# Refining a nanobody against a YgiT-type zinc finger domain protein

The target was a YgiT-type zinc finger domain protein from Desulfobacterales.

Target sequence, possibly a single domain of the protein: MNSIKDICPLCGGHKKQGTTTVTVDMGNTLVVVRNVPATICSLCANAWLSDEVAGDIEIIVEEAKKNHRQMEVTQYRKAA

Starting nanobody, numbered sequentially along the chain: EVQLVESGGGLVQAGGFLRLSCELRGSGSIILAVAWFRQAPGKEREFVAGMNWNGSRREFVKGRFTISRDNAKSTVYLQMSSLKPEDTAIYFCARANGLGYGYSYDDYDYWGRGTQVTVSS

Backbone model:
């Protein structure tokens, strides 16, 4: 039926709510977003984002790319 | 909306090579986990390879299939080598609902239409 949602598919650890740092390397542009809401595996620390949160980060990344930034470090904020 | 478009399938002789491509369009295409699954006739769809945004990955076809991604092109690849007739299947790419891939069909929200790979002896 459904996968076990509280179990990390990578390592078998438990997932819990928290925050994580998301790093996106686009080659010429590196974007680091801190304090991103996520469900996090307590054992391997991999993270799962909601579609809404992922979309907000994608906006940040696209802005950095369009402005030709080499590196950007920022905190997560919901898109306006 | 999220859309996945596979390409690169075809007919190949045993021992041959193929590189499958999956272009991801829409929200989360550059940061969410991606995977390849396959489905042979009469069988369930099974995990082949998966990859997180940070490069962490797993390939179930050890030594023969490699997943990779190019975030600038929003494209995921499956490099297939030393192909065998039992690799014959429809290959699907999928995007997870988070940063980490899963091994189950239920861990994925979005799927491509699939691309046929046929390996002759």
């Amino acid at each position: 039926m459904n996968s076990i949602k509280d179990i990390c598919p990578l390592c078998g650890g438990h997932k819990k709510q928290g925050t994580t740092t998301v790093t996106v390397d686009m080659g010429n542009t590196l974007v680091v977003v801190r304090n991103v809401p996520a469900t996090i595996c307590s054992l391997c620390a991999n993270a799962w984002l909601s579609d809404e949160v992922a979309g907000d980060i994608e906006i940040i990344v696209e802005e950095a790319k369009k402005n030709h930034r080499q590196m950007e470090v920022t905190q997560y904020r919901k898109a306006a | 909306e999220v859309q996945l478009v596979e390409s690169g399938g075809g007919l190949v002789q045993a021992g041959g090579f193929l590189r499958l491509s999956c272009e991801l369009r829409g929200s989360g295409s550059i940061i969410l986990a991606v995977a390849w699954f396959r489905q042979a006739p009469g069988k369930e769809r099974e995990f082949v390879a998966g990859m997180n945004w940070n490069g962490s990955r797993r390939e179930f076809v050890k030594g023969r299939f490699t997943i990779s991604r190019d975030n600038a092109k929003s494209t995921v690849y499956l490099q297939m080598s030393s192909l065998k007739p039992e690799d014959t299947a429809i290959y699907f790419c999928a995007r997870a609902n988070g940063l980490g891939y899963g091994y189950s069909y239920d861990d994925y929200d979005y799927w491509g239409r699939g691309t046929q790979v046929t390996v002759s002896s």

All structures and binding changes described here were computed by structure prediction rather than measured.

## 1. Binder position 27

The variant with threonine in place of Ser27, in CDR1, was predicted to bind about as well as the starting design. Threonine kept the hydroxyl and added a methyl group. Neither design could be placed reliably on the target, so there were no contacts to compare, and the starting design remained the incumbent.

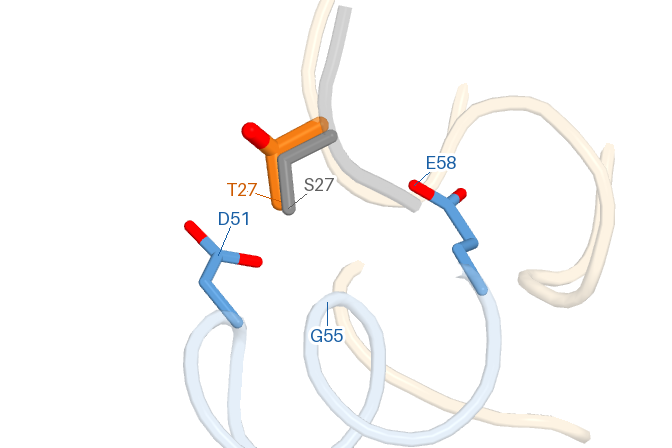
Threonine in place of Ser27 with target Asp51, Gly55 and Glu58; close-ups show the old side chain in gray, the new one in orange and target residues in blue. Here and below, any dashes link polar atoms that lie close in one sampled model; the description keeps to bonds found in a majority of the models.

## 2. Binder position 95

The computed verdict on threonine in place of Arg95, in CDR3, was a probable loss in affinity. The mutation traded a long, positively charged side chain for a short, neutral one. The binding orientation was uncertain before and after, so no particular contact could be blamed. Arg95 stayed.

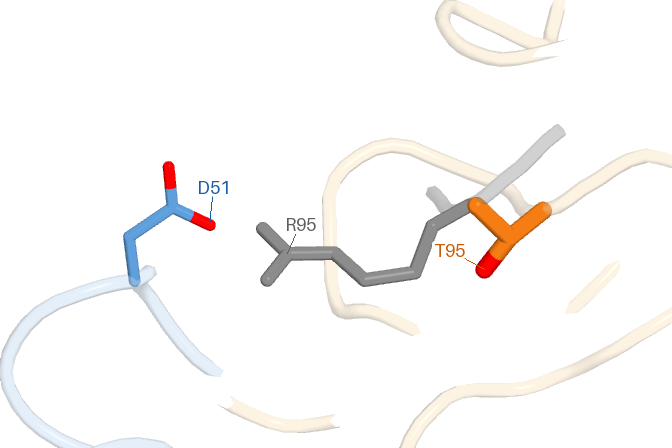
Threonine in place of Arg95, with target Asp51.

## 3. Binder position 104

For predicted binding, threonine in place of Ser104 in CDR3 was harmful. Even this small addition of bulk can restrict a loop's backbone, but without a dependable complex for either design the cause remained unknown. The candidate was dropped.

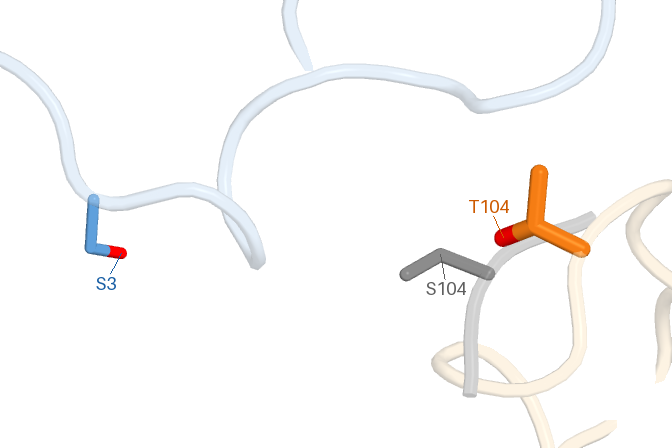
Threonine in place of Ser104, with target Ser3.

## 4. Binder position 31

According to the model, leucine in place of Ile31 in CDR1 probably impaired recognition of the target. The two side chains are equal in size but branch at different points. Shape may therefore have mattered, although neither design docked clearly enough to show how. Isoleucine was retained.

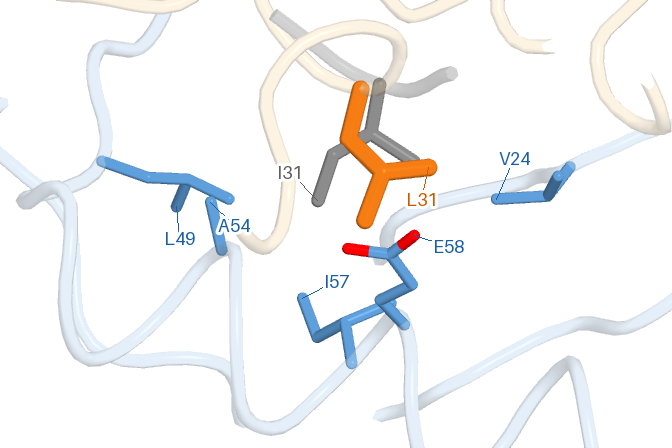
Leucine in place of Ile31, with target Val24, Leu49, Ala54, Ile57 and Glu58.

## 5. Binder position 99

With phenylalanine in place of Leu99 in CDR3, predicted affinity stayed near the incumbent's. The larger aromatic side chain left the binder's position as uncertain as before, and the mutation was not adopted.

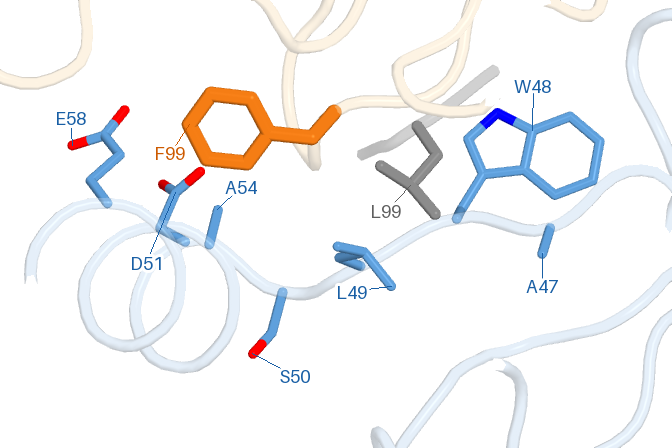
Phenylalanine in place of Leu99, with target residues including Ala47, Trp48 and Leu49.

## 6. Binder position 30

The mutant with serine in place of Ile30 showed diminished binding in the prediction. CDR1 lost a hydrophobic side chain and gained a small polar one, though no trustworthy contacts were available to explain the decline. The incumbent stood.

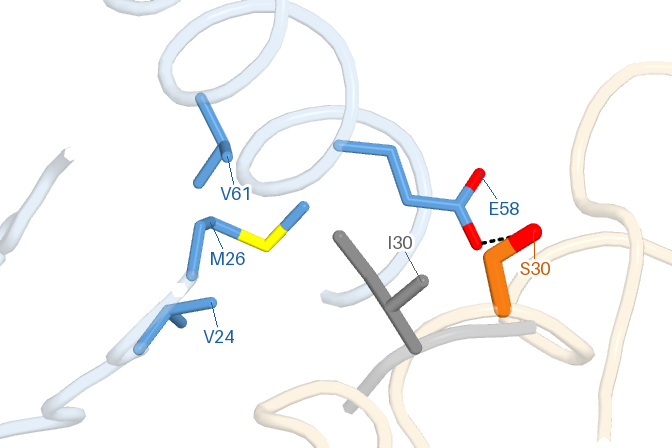
Serine in place of Ile30, with target Val24, Met26, Glu58 and Val61.

## 7. Binder position 52

Phenylalanine in place of Asn52, in CDR2, was expected to leave the binder less able to bind the target. A bulky ring replaced an amide capable of hydrogen bonding. With both complexes unresolved, effects on the interface could not be separated from effects on the loop itself. Asn52 was kept.

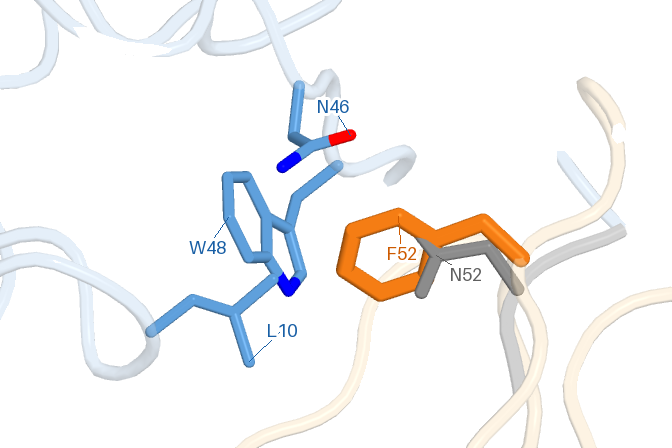
Phenylalanine in place of Asn52, with target Leu10, Asn46 and Trp48.

## 8. Binder position 26

For serine in place of Gly26 in CDR1, the prediction read as a likely drop in affinity. Glycine permits backbone angles that other residues disfavor, so lost flexibility was one possible cause, but neither model was firm enough to tell. The mutation was discarded.

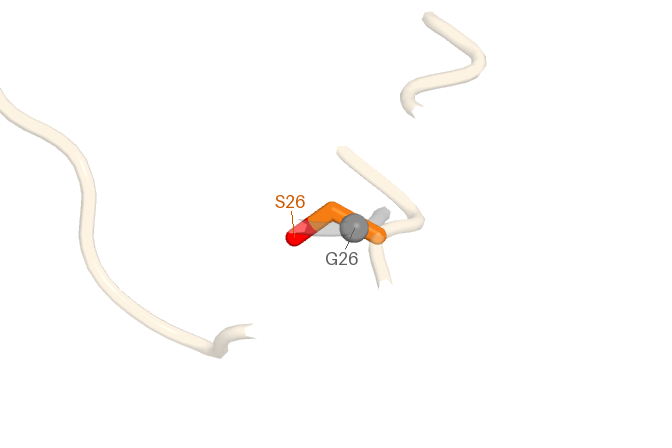
Serine in place of Gly26, with the old binder overlaid on the new pose and no target residue near enough to draw.

## 9. Binder position 95

Serine in place of Arg95 was detrimental to modelled binding, and the orientation again remained uncertain. Both small hydroxyl residues had now fared worse than arginine at this CDR3 position, suggesting that its charge, its reach or both were useful. Arginine stayed.

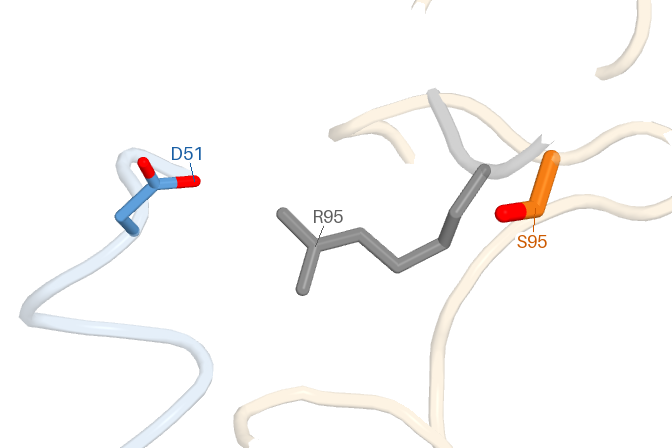
Serine in place of Arg95, with target Asp51.

## 10. Binder position 99

In the model, serine in place of Leu99 probably left recognition of the target about the same. The starting design had thus tolerated both a larger and a smaller residue at this CDR3 site. Since none of these versions docked reliably, that said little about what a defined interface would need. Leu99 remained.

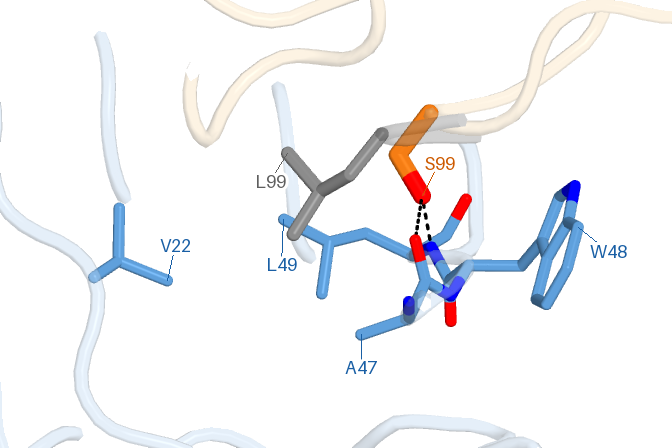
Serine in place of Leu99, with target Val22, Ala47, Trp48 and Leu49.

## 11. Binder position 28

With serine in place of Gly28, computed affinity fell below the incumbent's. As at position 26, CDR1 may have needed glycine's backbone freedom, but there were no dependable contacts to check that idea against. The candidate was set aside.

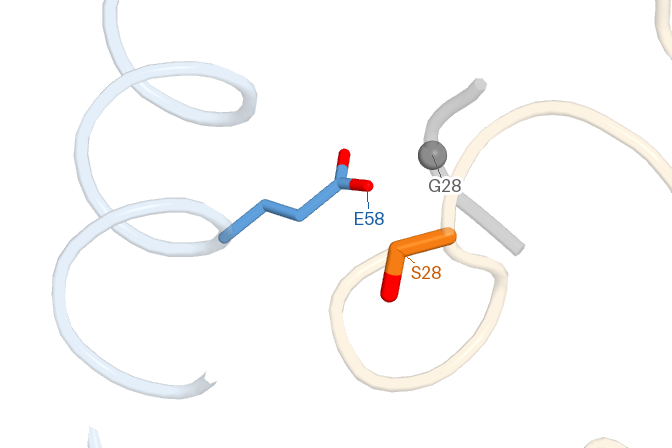
Serine in place of Gly28, with target Glu58 and the old binder overlaid on the new pose.

## 12. Binder position 27

The mutant carrying aspartate in place of Ser27 had weaker predicted binding. Since threonine had been tolerated at this CDR1 site, the negative charge was a plausible cause, although the complex stayed too uncertain to identify any repulsion. Serine was retained.

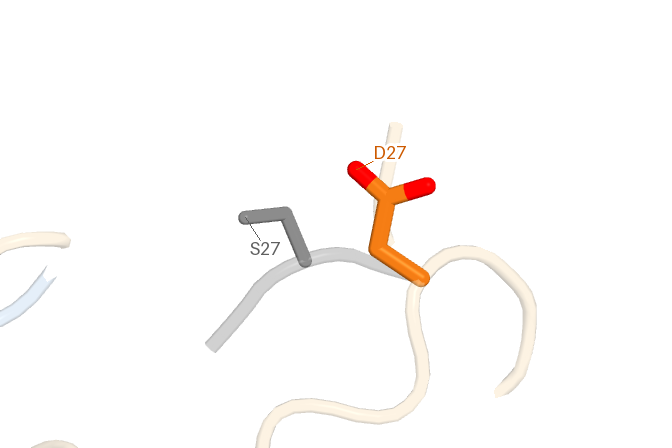
Aspartate in place of Ser27, with the old binder overlaid on the new pose and no target residue within drawing range.

## 13. Binder position 31

The variant with serine in place of Ile31 was predicted to be less able to bind. It too lacked a well-defined placement. Together with the leucine result, this suggested that the CDR1 position favored isoleucine's particular hydrophobic shape, and the incumbent was unchanged.

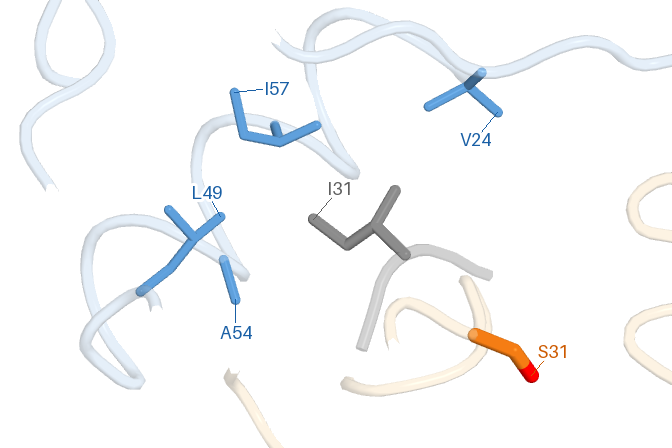
Serine in place of Ile31, with target Val24, Leu49, Ala54 and Ile57.

## 14. Binder position 27

The computed reading on arginine in place of Ser27 was probably no real difference in affinity. Whereas the incumbent's placement was uncertain, this candidate had Arg27 grazing Asp51 and Glu58 in a helical part of the target. Those acidic neighbors could explain why CDR1 accepted arginine and threonine here but not aspartate. The contact was marginal, however, and the mutation was not carried forward.

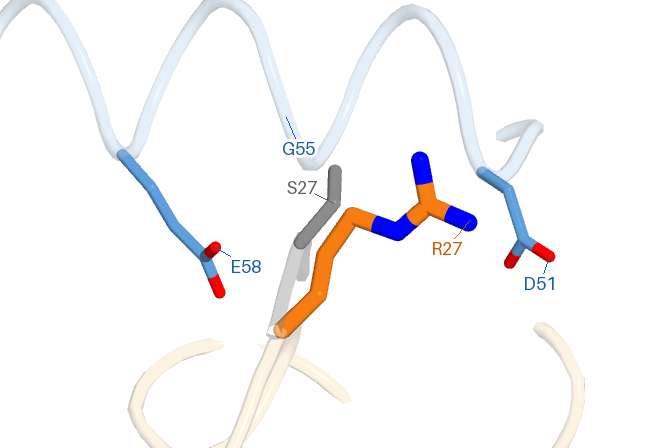
Arginine in place of Ser27, with target Asp51, Gly55 and Glu58.

## 15. Binder position 53

For predicted binding, threonine in place of Trp53 in CDR2 was beneficial. The tryptophan design had never settled convincingly on the target, but this candidate did, with Thr53 resting against Val24 on a target strand.

Threonine is compact and branched, with a methyl group suited to a small hydrophobic neighbor. Removing the large indole ring may have allowed CDR2 to approach the strand. This candidate became the incumbent.

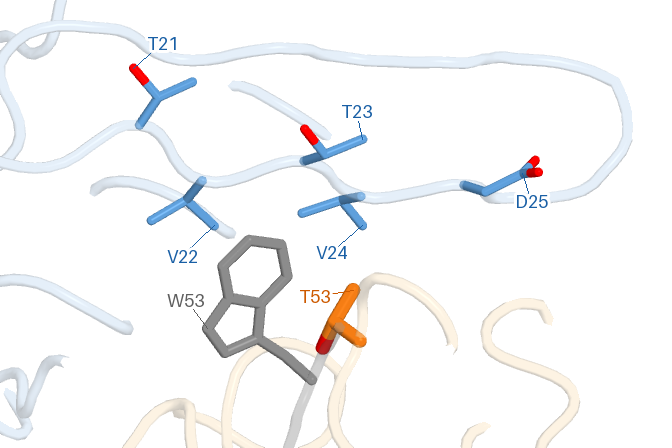
Threonine in place of Trp53, with target Thr21, Val22, Thr23, Val24 and Asp25.

## 16. Binder position 32

According to the model, phenylalanine in place of Leu32 probably impaired recognition. In the Thr53 incumbent, this CDR1 leucine nestled against target Leu49 and Ala54. With phenylalanine, the binder could no longer be positioned reliably. The patch may have suited a flexible aliphatic side chain better than a larger, rigid ring, and Leu32 stayed.

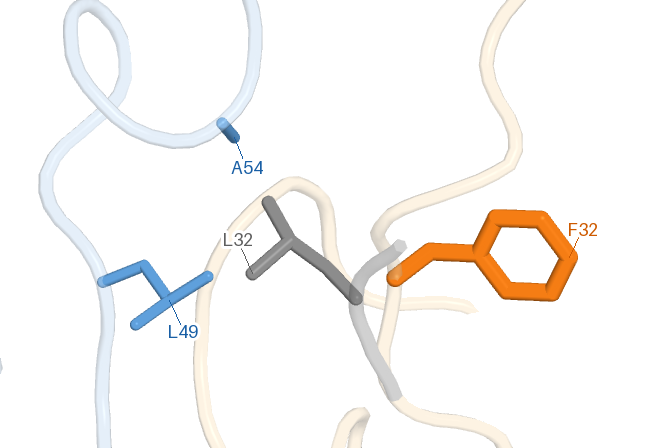
Phenylalanine in place of Leu32, with target Leu49 and Ala54.

## 17. Binder position 99

With phenylalanine in place of Leu99, this time alongside Thr53, predicted affinity dropped below the incumbent's. The CDR3 leucine had packed against target Val22, Ala47 and Leu49, while its backbone hydrogen-bonded to that of Ala47. The mutant lost this well-defined arrangement, perhaps because the ring fitted poorly between those residues.

Phenylalanine and serine had both made little difference in the starting design, where there may have been no settled fit to disturb. A mutation tolerated in one background could thus be costly in another. Leu99 was kept.

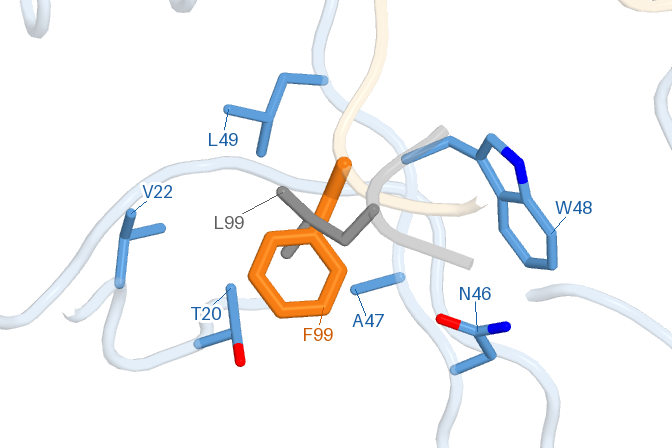
Phenylalanine in place of Leu99, with target Thr20, Val22, Asn46, Ala47, Trp48 and Leu49.

## 18. Binder position 103

The mutant with proline in place of Tyr103, in CDR3, showed enhanced binding in the prediction. Tyrosine had only brushed target Leu10, and proline only brushed the neighboring Pro9, so direct contact did not explain the gain.

The binder shifted on the target, however. In CDR2, Thr53 gained packing against target Thr23 and a hydrogen bond to its backbone, and Asn54 gained a hydrogen bond to the backbone of target Thr21. In CDR1, the backbones of Ser29 and Ile30 lost their hydrogen bonds to target Glu58, and Ile30 lost its packing against target Met26.

Proline restricts the backbone, and it may have shaped CDR3 in a way that favored this new seating. The candidate, carrying Thr53 and Pro103, became the incumbent.

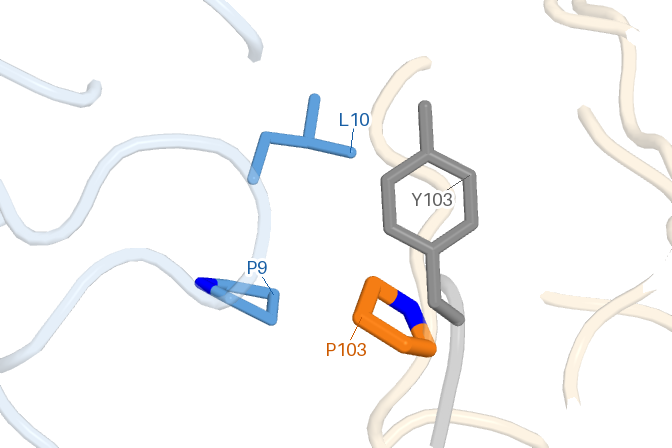
Proline in place of Tyr103, with target Pro9 and Leu10.

## 19. Binder position 107

Valine in place of Asp107, in CDR3, was predicted to leave the binder far better able to bind the target. Aspartate had made only glancing contact with target Pro9. Valine packed against Pro9 and Leu10 in a target loop and against Trp48 on a strand.

Burying a carboxylate against nonpolar groups costs it favorable interactions with water, whereas valine benefits from burial. That better match probably outweighed the losses elsewhere: binder Thr53 stopped packing against target Thr23, Leu99 stopped packing against target Val22, and Gly100 lost a backbone hydrogen bond with target Ala47. The mutation was kept.

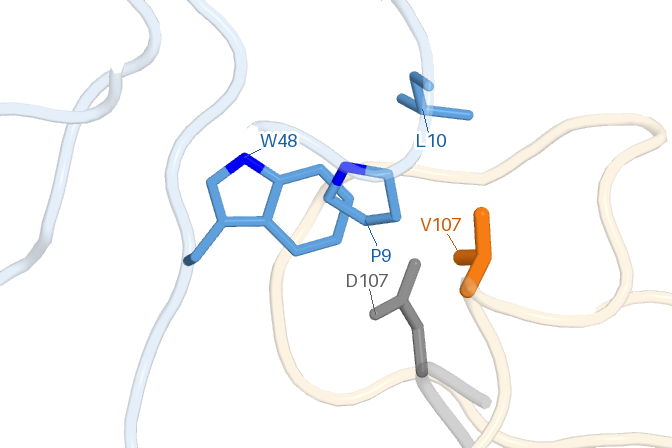
Valine in place of Asp107, with target Pro9, Leu10 and Trp48.

## What the predictions favored

The best design overall combined threonine in place of Trp53, proline in place of Tyr103 and valine in place of Asp107. Its predicted binding was far better than the starting design's, and its interface was modelled with confidence.

Final sequence: EVQLVESGGGLVQAGGFLRLSCELRGSGSIILAVAWFRQAPGKEREFVAGMNTNGSRREFVKGRFTISRDNAKSTVYLQMSSLKPEDTAIYFCARANGLGYGPSYDVYDYWGRGTQVTVSS

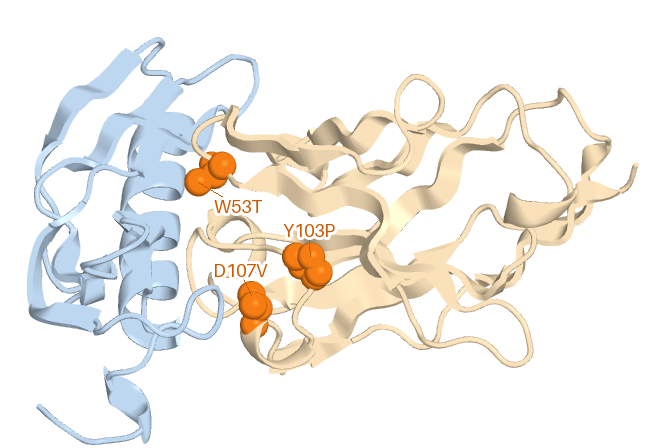
The final complex, with the target in pale blue, the binder in pale orange and the side chains that differ from the start as orange spheres.

The predictions favored moderately sized aliphatic side chains on the target's hydrophobic patches. Binder Val107 covered target Pro9, Leu10 and Trp48. Binder Ile31 lay against target Val24, Ala54 and Ile57, and binder Leu32 against target Leu49 and Ala54.

They also favored hydrogen bonds to the target's backbone. Small polar residues served in CDR2, where Thr53 bonded to target Thr23, and Asn54 to target Thr21 and Thr23. Framework Asn71 bonded to the backbone of target Asp25 and packed against Met26. In CDR3, Asn97 and Leu99 paired backbone to backbone with target Leu49 and Ala47, respectively, while Pro103 seemed to help through loop shape.

On the target's acidic helical surface, Glu58 took a hydrogen bond from the backbone of binder Gly28, and Asp51 formed a salt bridge with binder Arg95, consistent with the preference for arginine there. Binder Asp109 also sat close to Asp51, a possible repulsion that was never tested.

The predictions argued against bulky aromatics at binder positions 32, 52 and 53, and at 99 once the interface was defined. They also disfavored aspartate at 27 and 107, serine in place of Gly26, Gly28 or Ile30, and the replacements tried for Ile31, Arg95 and Ser104, although many of those comparisons involved uncertain complexes. Above all, they favored a compact hydrophobic residue facing target Pro9, Leu10 and Trp48.